# Swapping residues in a nanobody against RelE

The target is the addiction module toxin RelE.

Target sequence: MIEYSDNFLKEAKKLSKKYKLLKTDLKQAVNEILDNQDLGVYLGCDLYKKRVKNSSIPTGKSGGFRIIIYKQVEEKIILISIYSKNDKESLTDEELSELVNLHFNK

Starting nanobody, numbered sequentially along the chain: ELQLVESGGGLVQAGGSLTVSCAASGFTVRLSTMHWSRQAPGKERELVATIRLGGRITYADTVKGRFTISRDNAKNTLYLQMNSLKPEDTAMYYCARDEIRRPGKPYWGQGTQVTVSG

Structure prediction before any mutation:
């Protein structure tokens, strides 16, 4: 079961206005998570960063989207942020922590 | 500069209780994955209790039901309340902060000794 944070949904909506194939790219990423347990690179503190192809531009996965995933052992998977590498280099540790706490009202 | 300063350790009789504290500076405890670990003489350091991003808490099976991890965000302090103490709980207790992008490399305090007699 995948859960989507309010921040993720807001960011996805904004990106979908710029990138018309976002829904297709996100569906593929979700299938990879569910079918293959492919969460991308472990960052520590129950966080993962998954590279996602941006089919709206001619670049590969290394130039596409990043999804930040929060998952504890035996817990549901929560998508907490999505961004394009064209718009943002990365999130700081404090930004990541705040997004998780915000989802849990902490 | 990051600092973790443990305090409150001491000698206690079996069956007794003790609370250890960890005062943090240089970062915000609320925004961190924090844990207590312990190391008994001649043994490897073992995880005791963790409070994670989002507030979820886990305990080692050996302490579950007897120990309580908590934090006071206003004082930026982590606590471990230890009840029903056993001689097997004798160890140096360490506070630690797990760092994002540095998995498996926590920032450790210097520890506080808990000795359970009896």
């Amino acid at each position: 079961m995948i859960e989507y944070s309010d921040n993720f949904l807001k960011e996805a909506k904004k990106l979908s206005k710029k990138y018309k194939l976002l829904k297709t790219d996100l569906k593929q990423a979700v299938n990879e998570i569910l079918d293959n347990q492919d969460l991308g690179v472990y960052l520590g503190c129950d966080l993962y960063k998954k590279r996602v192809k941006n089919s709206s531009i001619p670049t590969g996965k290394s130039g596409g989207f990043r999804i930040i995933i929060y998952k504890q052992v035996e817990e549901k998977i929560i998508l907490i942020s999505i961004y394009s590498k064209n718009d943002k280099e990365s999130l700081t540790d404090e930004e990541l922590s705040e997004l998780v706490n915000l989802h849990f009202n902490k | 500069e990051l600092q973790l300063v443990e305090s409150g350790g001491g000698l206690v009789q079996a069956g007794g209780s003790l609370t250890v504290s960890c005062a943090a500076s240089g970062f915000t405890v609320r925004l961190s994955t924090m844990h207590w670990s312990r190391q008994a003489p001649g043994k490897e350091r073992e995880l005791v209790a963790t409070i994670r991003l989002g507030g979820r808490i886990t305990y080692a099976d050996t302490v579950k039901g007897r120990f309580t991890i908590s934090r006071d965000n206003a004082k930026n302090t982590l606590y471990l309340q230890m009840n029903s103490l056993k001689p097997e709980d004798t160890a140096m207790y360490y506070c630690a902060r797990d760092e994002i992008r540095r998995p498996g490399k926590p920032y450790w305090g210097q520890g506080t000794q808990v000795t359970v007699s009896g």

Nothing here is measured; all structures and outcomes are computed predictions.

## G54D

The binder's G54, in CDR2, makes a backbone hydrogen bond to target N101. Which way does binding move with G54D?

Upward, by prediction, and the swap is carried forward. D54 hydrogen-bonds to target Y70 and Q72 and lies against F104. Binder R30 loses its salt bridge to target E98, but the new polar anchor probably outweighs that.

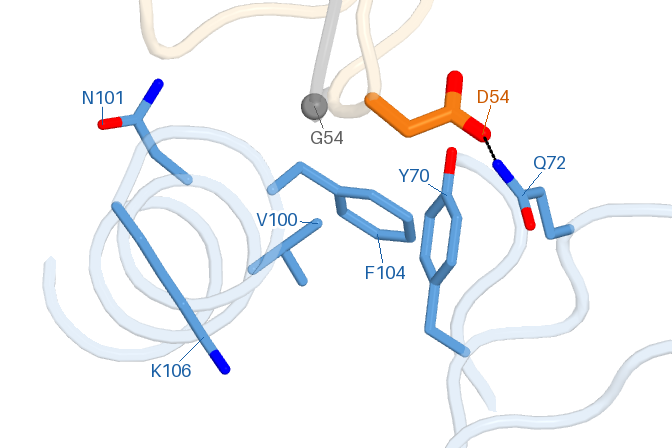
G54D near target Y70, Q72, N101 and F104, with the old residue gray, the new one orange and the target's residues blue. In every panel, a dashed line is a polar contact in that particular model; the text goes by what most predictions agree on, which may be fewer bonds.

## R56Q

The binder's R56, in CDR2, forms a salt bridge with target D46 and rests against Q72 and V73. Could R56Q weaken the interaction?

Unlikely; it is predicted to strengthen it, and this mutant becomes the best design so far. Q56 keeps the packing and hydrogen-bonds to target E74 and the backbone of V73. A shorter, neutral amide seems to suit this target loop better.

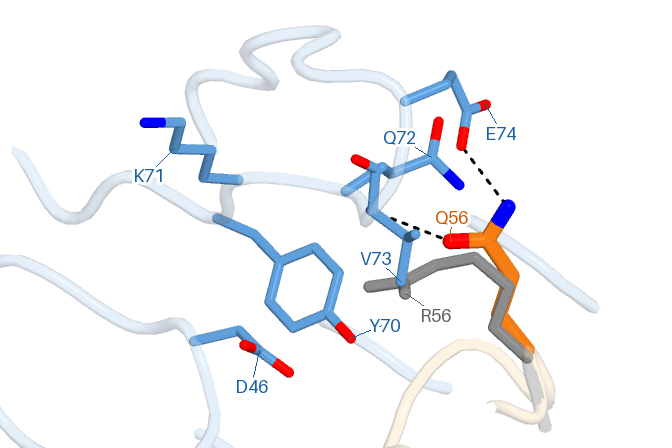
R56Q beside target D46, Q72, V73 and E74.

## D54T

Binder D54 hydrogen-bonds to target Y70 and Q72 and contacts F104. Should the D54T mutant bind worse than the best design so far?

Yes, far worse in the model. Threonine still meets target Y70 and F104, but the hydrogen bonds disappear, as does the one from binder Q56 to target E74. A hydroxyl apparently cannot replace the carboxylate.

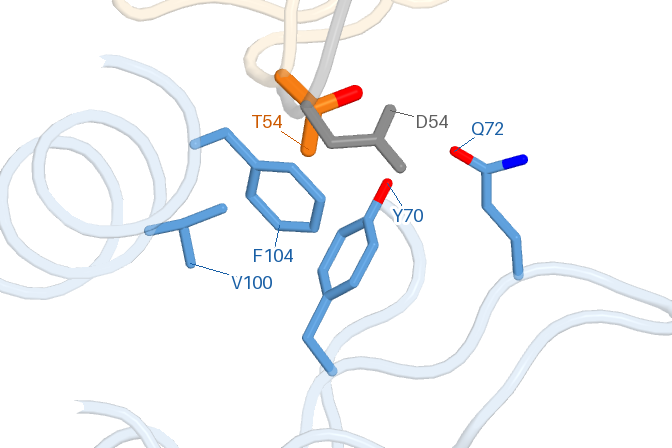
D54T with target Y70, Q72, V100 and F104.

## L53V

In CDR2, binder L53 nestles against target Y70, S97 and V100. Would the L53V mutant bind more weakly or more strongly?

Much more weakly, the prediction says. Valine reaches only target V100, and neighboring binder D54 loses its hydrogen bonds to target Y70. Leucine's extra length probably both fills the space and holds the loop in position.

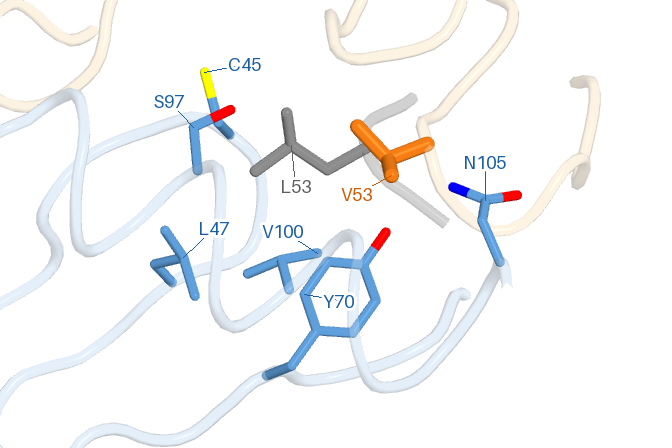
L53V among target Y70, S97 and V100.

## L53D

The same binder leucine, lying against target Y70, S97 and V100, now becomes aspartate. What is the call on L53D: keep, cut or indifferent?

Cut; predicted binding falls sharply. The model cannot place this mutant reliably, so its contacts are unknown. Burying a charge against a largely nonpolar patch is a plausible cost.

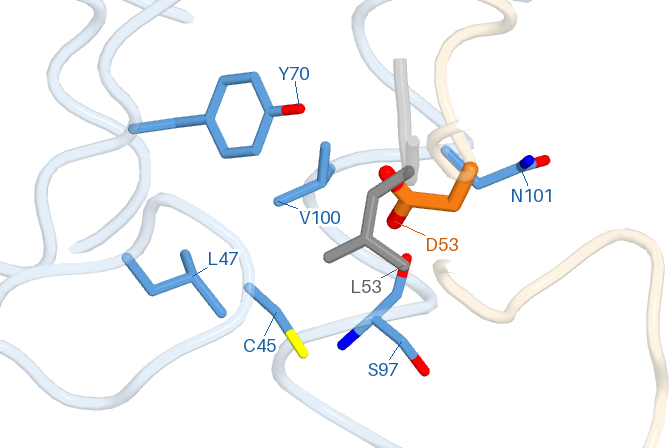
L53D laid onto the earlier design's pose, near target Y70, S97 and V100.

## R52A

Binder R52, in CDR2, forms a salt bridge with target D46 and leans on V73. Is R52A expected to enhance affinity, reduce it or be neutral?

It is expected to reduce it greatly. Alanine hardly reaches the target, and binder Q56 loses its hold on target V73 and E74, though it gains a hydrogen bond to Q72. Arginine likely supplies both a charge pair and support for the nearby contacts.

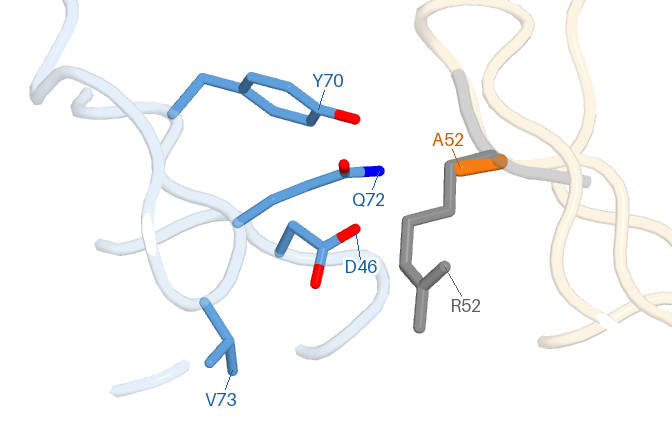
R52A with target D46, Y70, Q72 and V73.

## E99V

The binder's E99, in CDR3, only grazes target L43 and C45. In which direction does E99V move binding?

Nowhere; the prediction stays about flat, and E99 is retained. Valine brushes the same two residues, probably too lightly for its nonpolar surface to matter.

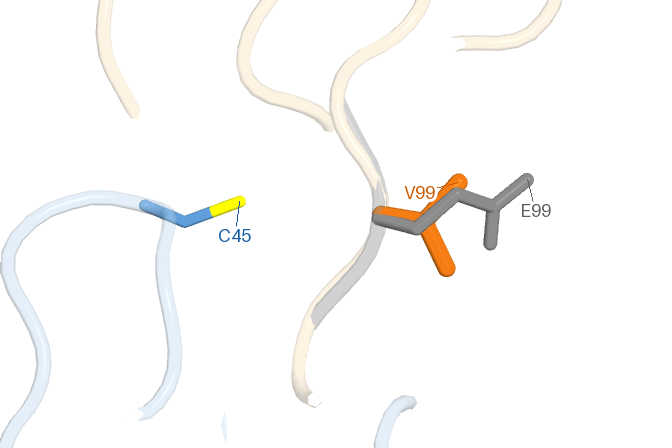
E99V near target C45.

## I100M

Binder I100, in CDR3, sits against target C45, L47, D93 and L96. Could I100M weaken the interaction?

Yes, the model suggests it does. Methionine keeps all those partners and adds target S97, so the contacts alone do not explain the loss. Its flexible side chain may cost more to hold still than a branched isoleucine.

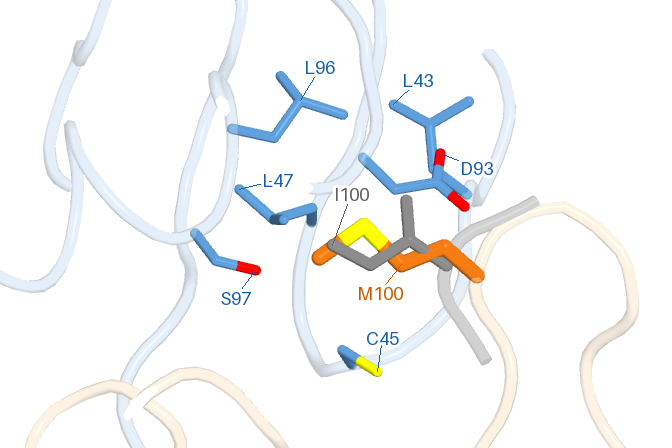
I100M among target C45, L47, D93, L96 and S97.

## I100P

Proline now replaces that binder isoleucine, which touches target C45, L47, D93 and L96. Should I100P bind worse than the best design so far?

Yes, it is predicted to bind far worse. P100 gains a backbone hydrogen bond with target G44 but no longer reaches L47 or L96. Covering those leucines appears to be worth more than the added bond.

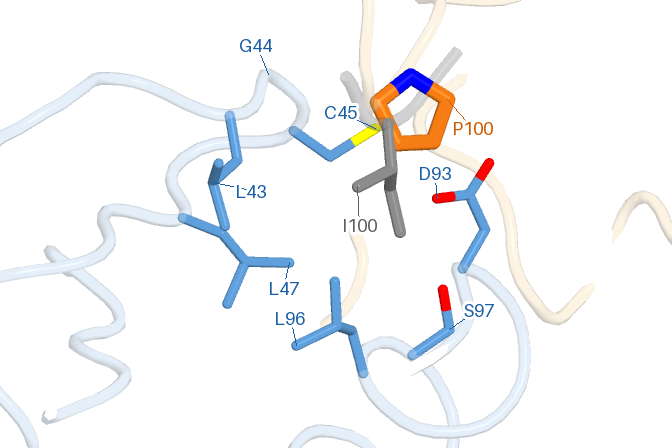
I100P with target G44, C45, L47, D93 and L96.

## E99F

Binder E99 makes only glancing contact with target L43 and C45. Would the E99F mutant bind more weakly or more strongly?

Probably neither; computed binding is roughly equal, and the swap is left behind. The ring merely skims target L43, G44 and C45. Binder P103 gains contact with target L43, to no evident benefit.

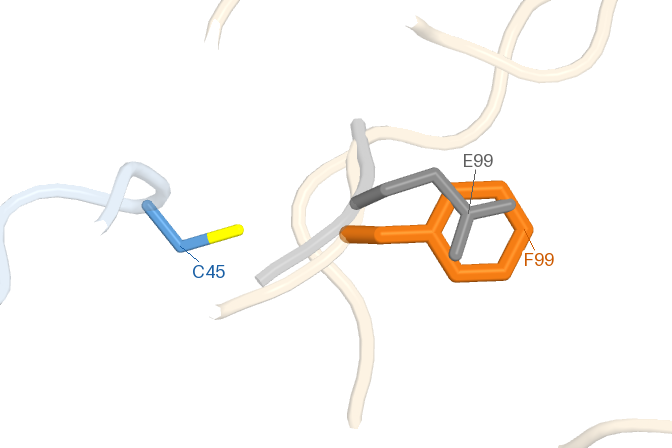
E99F beside target C45.

## E99Y

Tyrosine takes the place of binder E99, at the fringe of target L43 and C45. Is the call on E99Y keep, cut or indifferent?

Indifferent; modelled binding is about level, so glutamate stays. Tyrosine scarcely meets the same target residues, which suggests that this side chain lies outside the working interface.

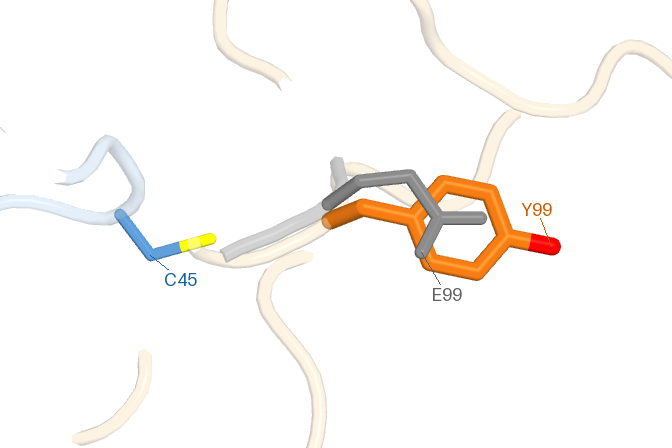
E99Y with target C45.

## D98Y

The binder's D98, in CDR3, has only faint contact with target C45. Does D98Y count as affinity-enhancing, affinity-reducing or neutral?

Affinity-reducing, by prediction. Tyrosine engages target C45 just as faintly. Elsewhere, binder P103 leaves target Y42, while binder L31 and I100 gain packing. These mixed changes give no clear explanation, though aspartate may help shape the loop.

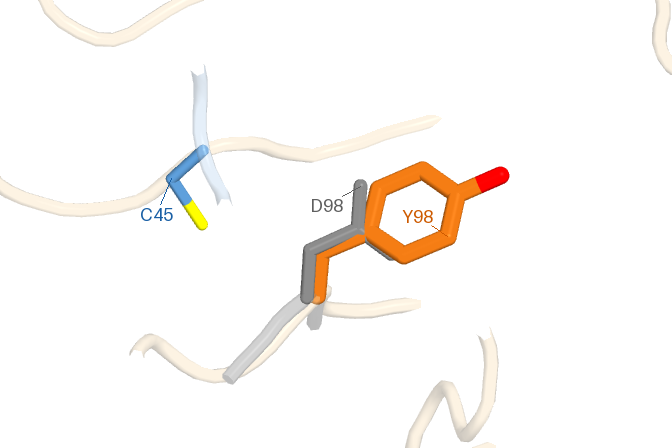
D98Y near target C45.

## D54G

Binder D54 hydrogen-bonds to target Y70 and Q72 and rests on F104. Which way does binding move when D54G restores the starting residue?

Downward, in the model. Glycine keeps only a backbone hydrogen bond to target Y70. The drop is smaller than with threonine, perhaps because a side chain that takes up room without bonding is worse here than none.

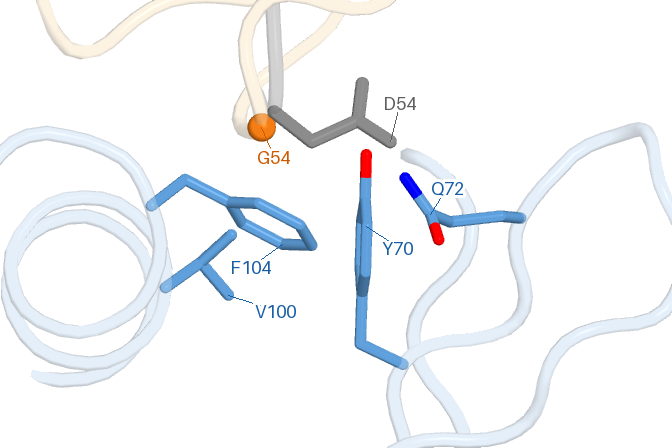
D54G with target Y70, Q72, V100 and F104.

## L31K

In CDR1, binder L31 touches target E98 and N101 and makes a backbone hydrogen bond to S97. Could L31K weaken the interaction?

Unlikely; predicted binding stays similar, and leucine remains. Lysine forms a salt bridge with target E98 and still touches N101, but loses the bond to S97. The gain and loss may cancel.

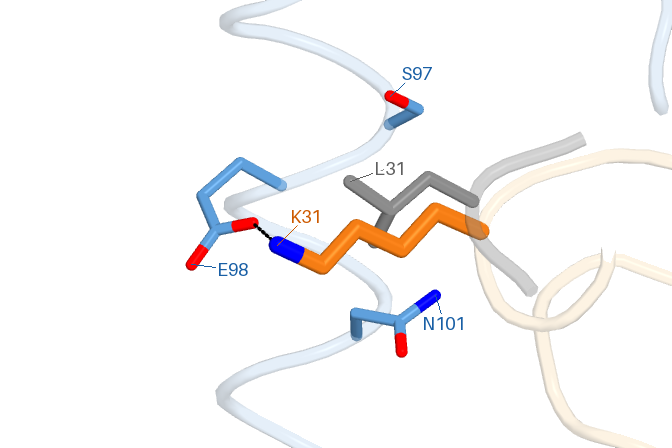
L31K beside target S97, E98 and N101.

## D54L

Leucine replaces binder D54, the hydrogen-bonding partner of target Y70 and Q72. Should D54L bind worse than the best design so far?

Yes, much worse by prediction. No dependable bound arrangement emerges, so there are no contacts to compare. Leucine's side chain adds bulk and cannot hydrogen-bond, which presumably makes it a poor fit here.

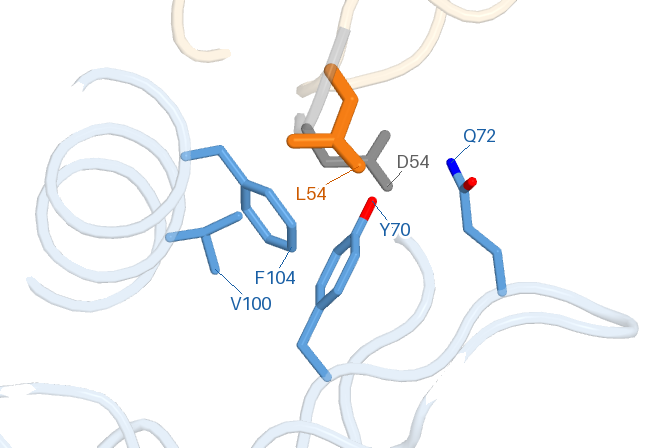
D54L near target Y70, Q72, V100 and F104.

## R30S

The binder's R30, in CDR1, hydrogen-bonds to target N101. Would the R30S mutant bind more weakly or more strongly?

Probably neither; the two are modelled as roughly equal, and R30 stays. Serine only just reaches target N101, so the lost bond likely contributes little.

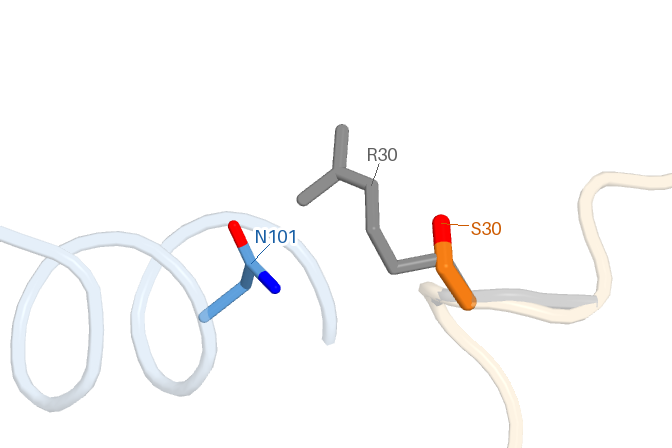
R30S beside target N101.

## The design with G54D and R56Q

The best design overall carries G54D and R56Q. It is predicted to bind far better than the starting nanobody, and its interface is modelled with confidence.

Final sequence: ELQLVESGGGLVQAGGSLTVSCAASGFTVRLSTMHWSRQAPGKERELVATIRLDGQITYADTVKGRFTISRDNAKNTLYLQMNSLKPEDTAMYYCARDEIRRPGKPYWGQGTQVTVSG

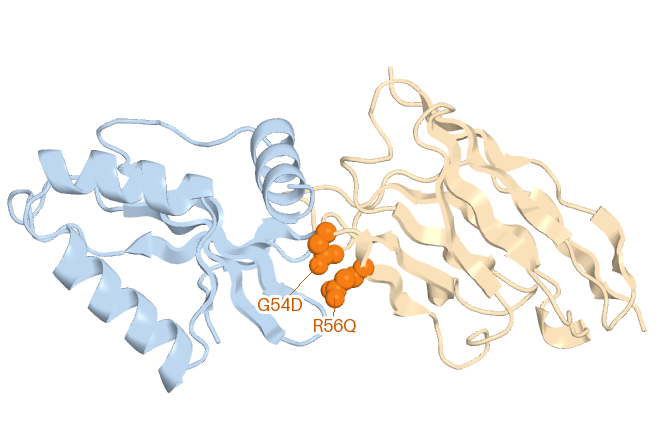
The whole final complex, with the target pale blue, the binder pale orange and the side chains from G54D and R56Q as orange spheres.

What does this target want from a binder? The predictions favor a closely fitted CDR2. That means arginine at binder position 52 to pair with target D46, leucine at 53 to span target Y70, S97 and V100, aspartate at 54 to hydrogen-bond with target Y70 and Q72, and glutamine at 56 for the target loop at V73 and E74.

In CDR3, they favor isoleucine at 100 against target C45, L47 and L96. Binder R101 also forms a salt bridge with target D93, though no mutant tests its importance. Binder positions 30, 31 and 99 accept the swaps tried without clear gain.

The predictions argue against trimming binder R52, shortening or charging L53, giving up the carboxylate of D54, putting methionine or proline at 100, or placing tyrosine at 98.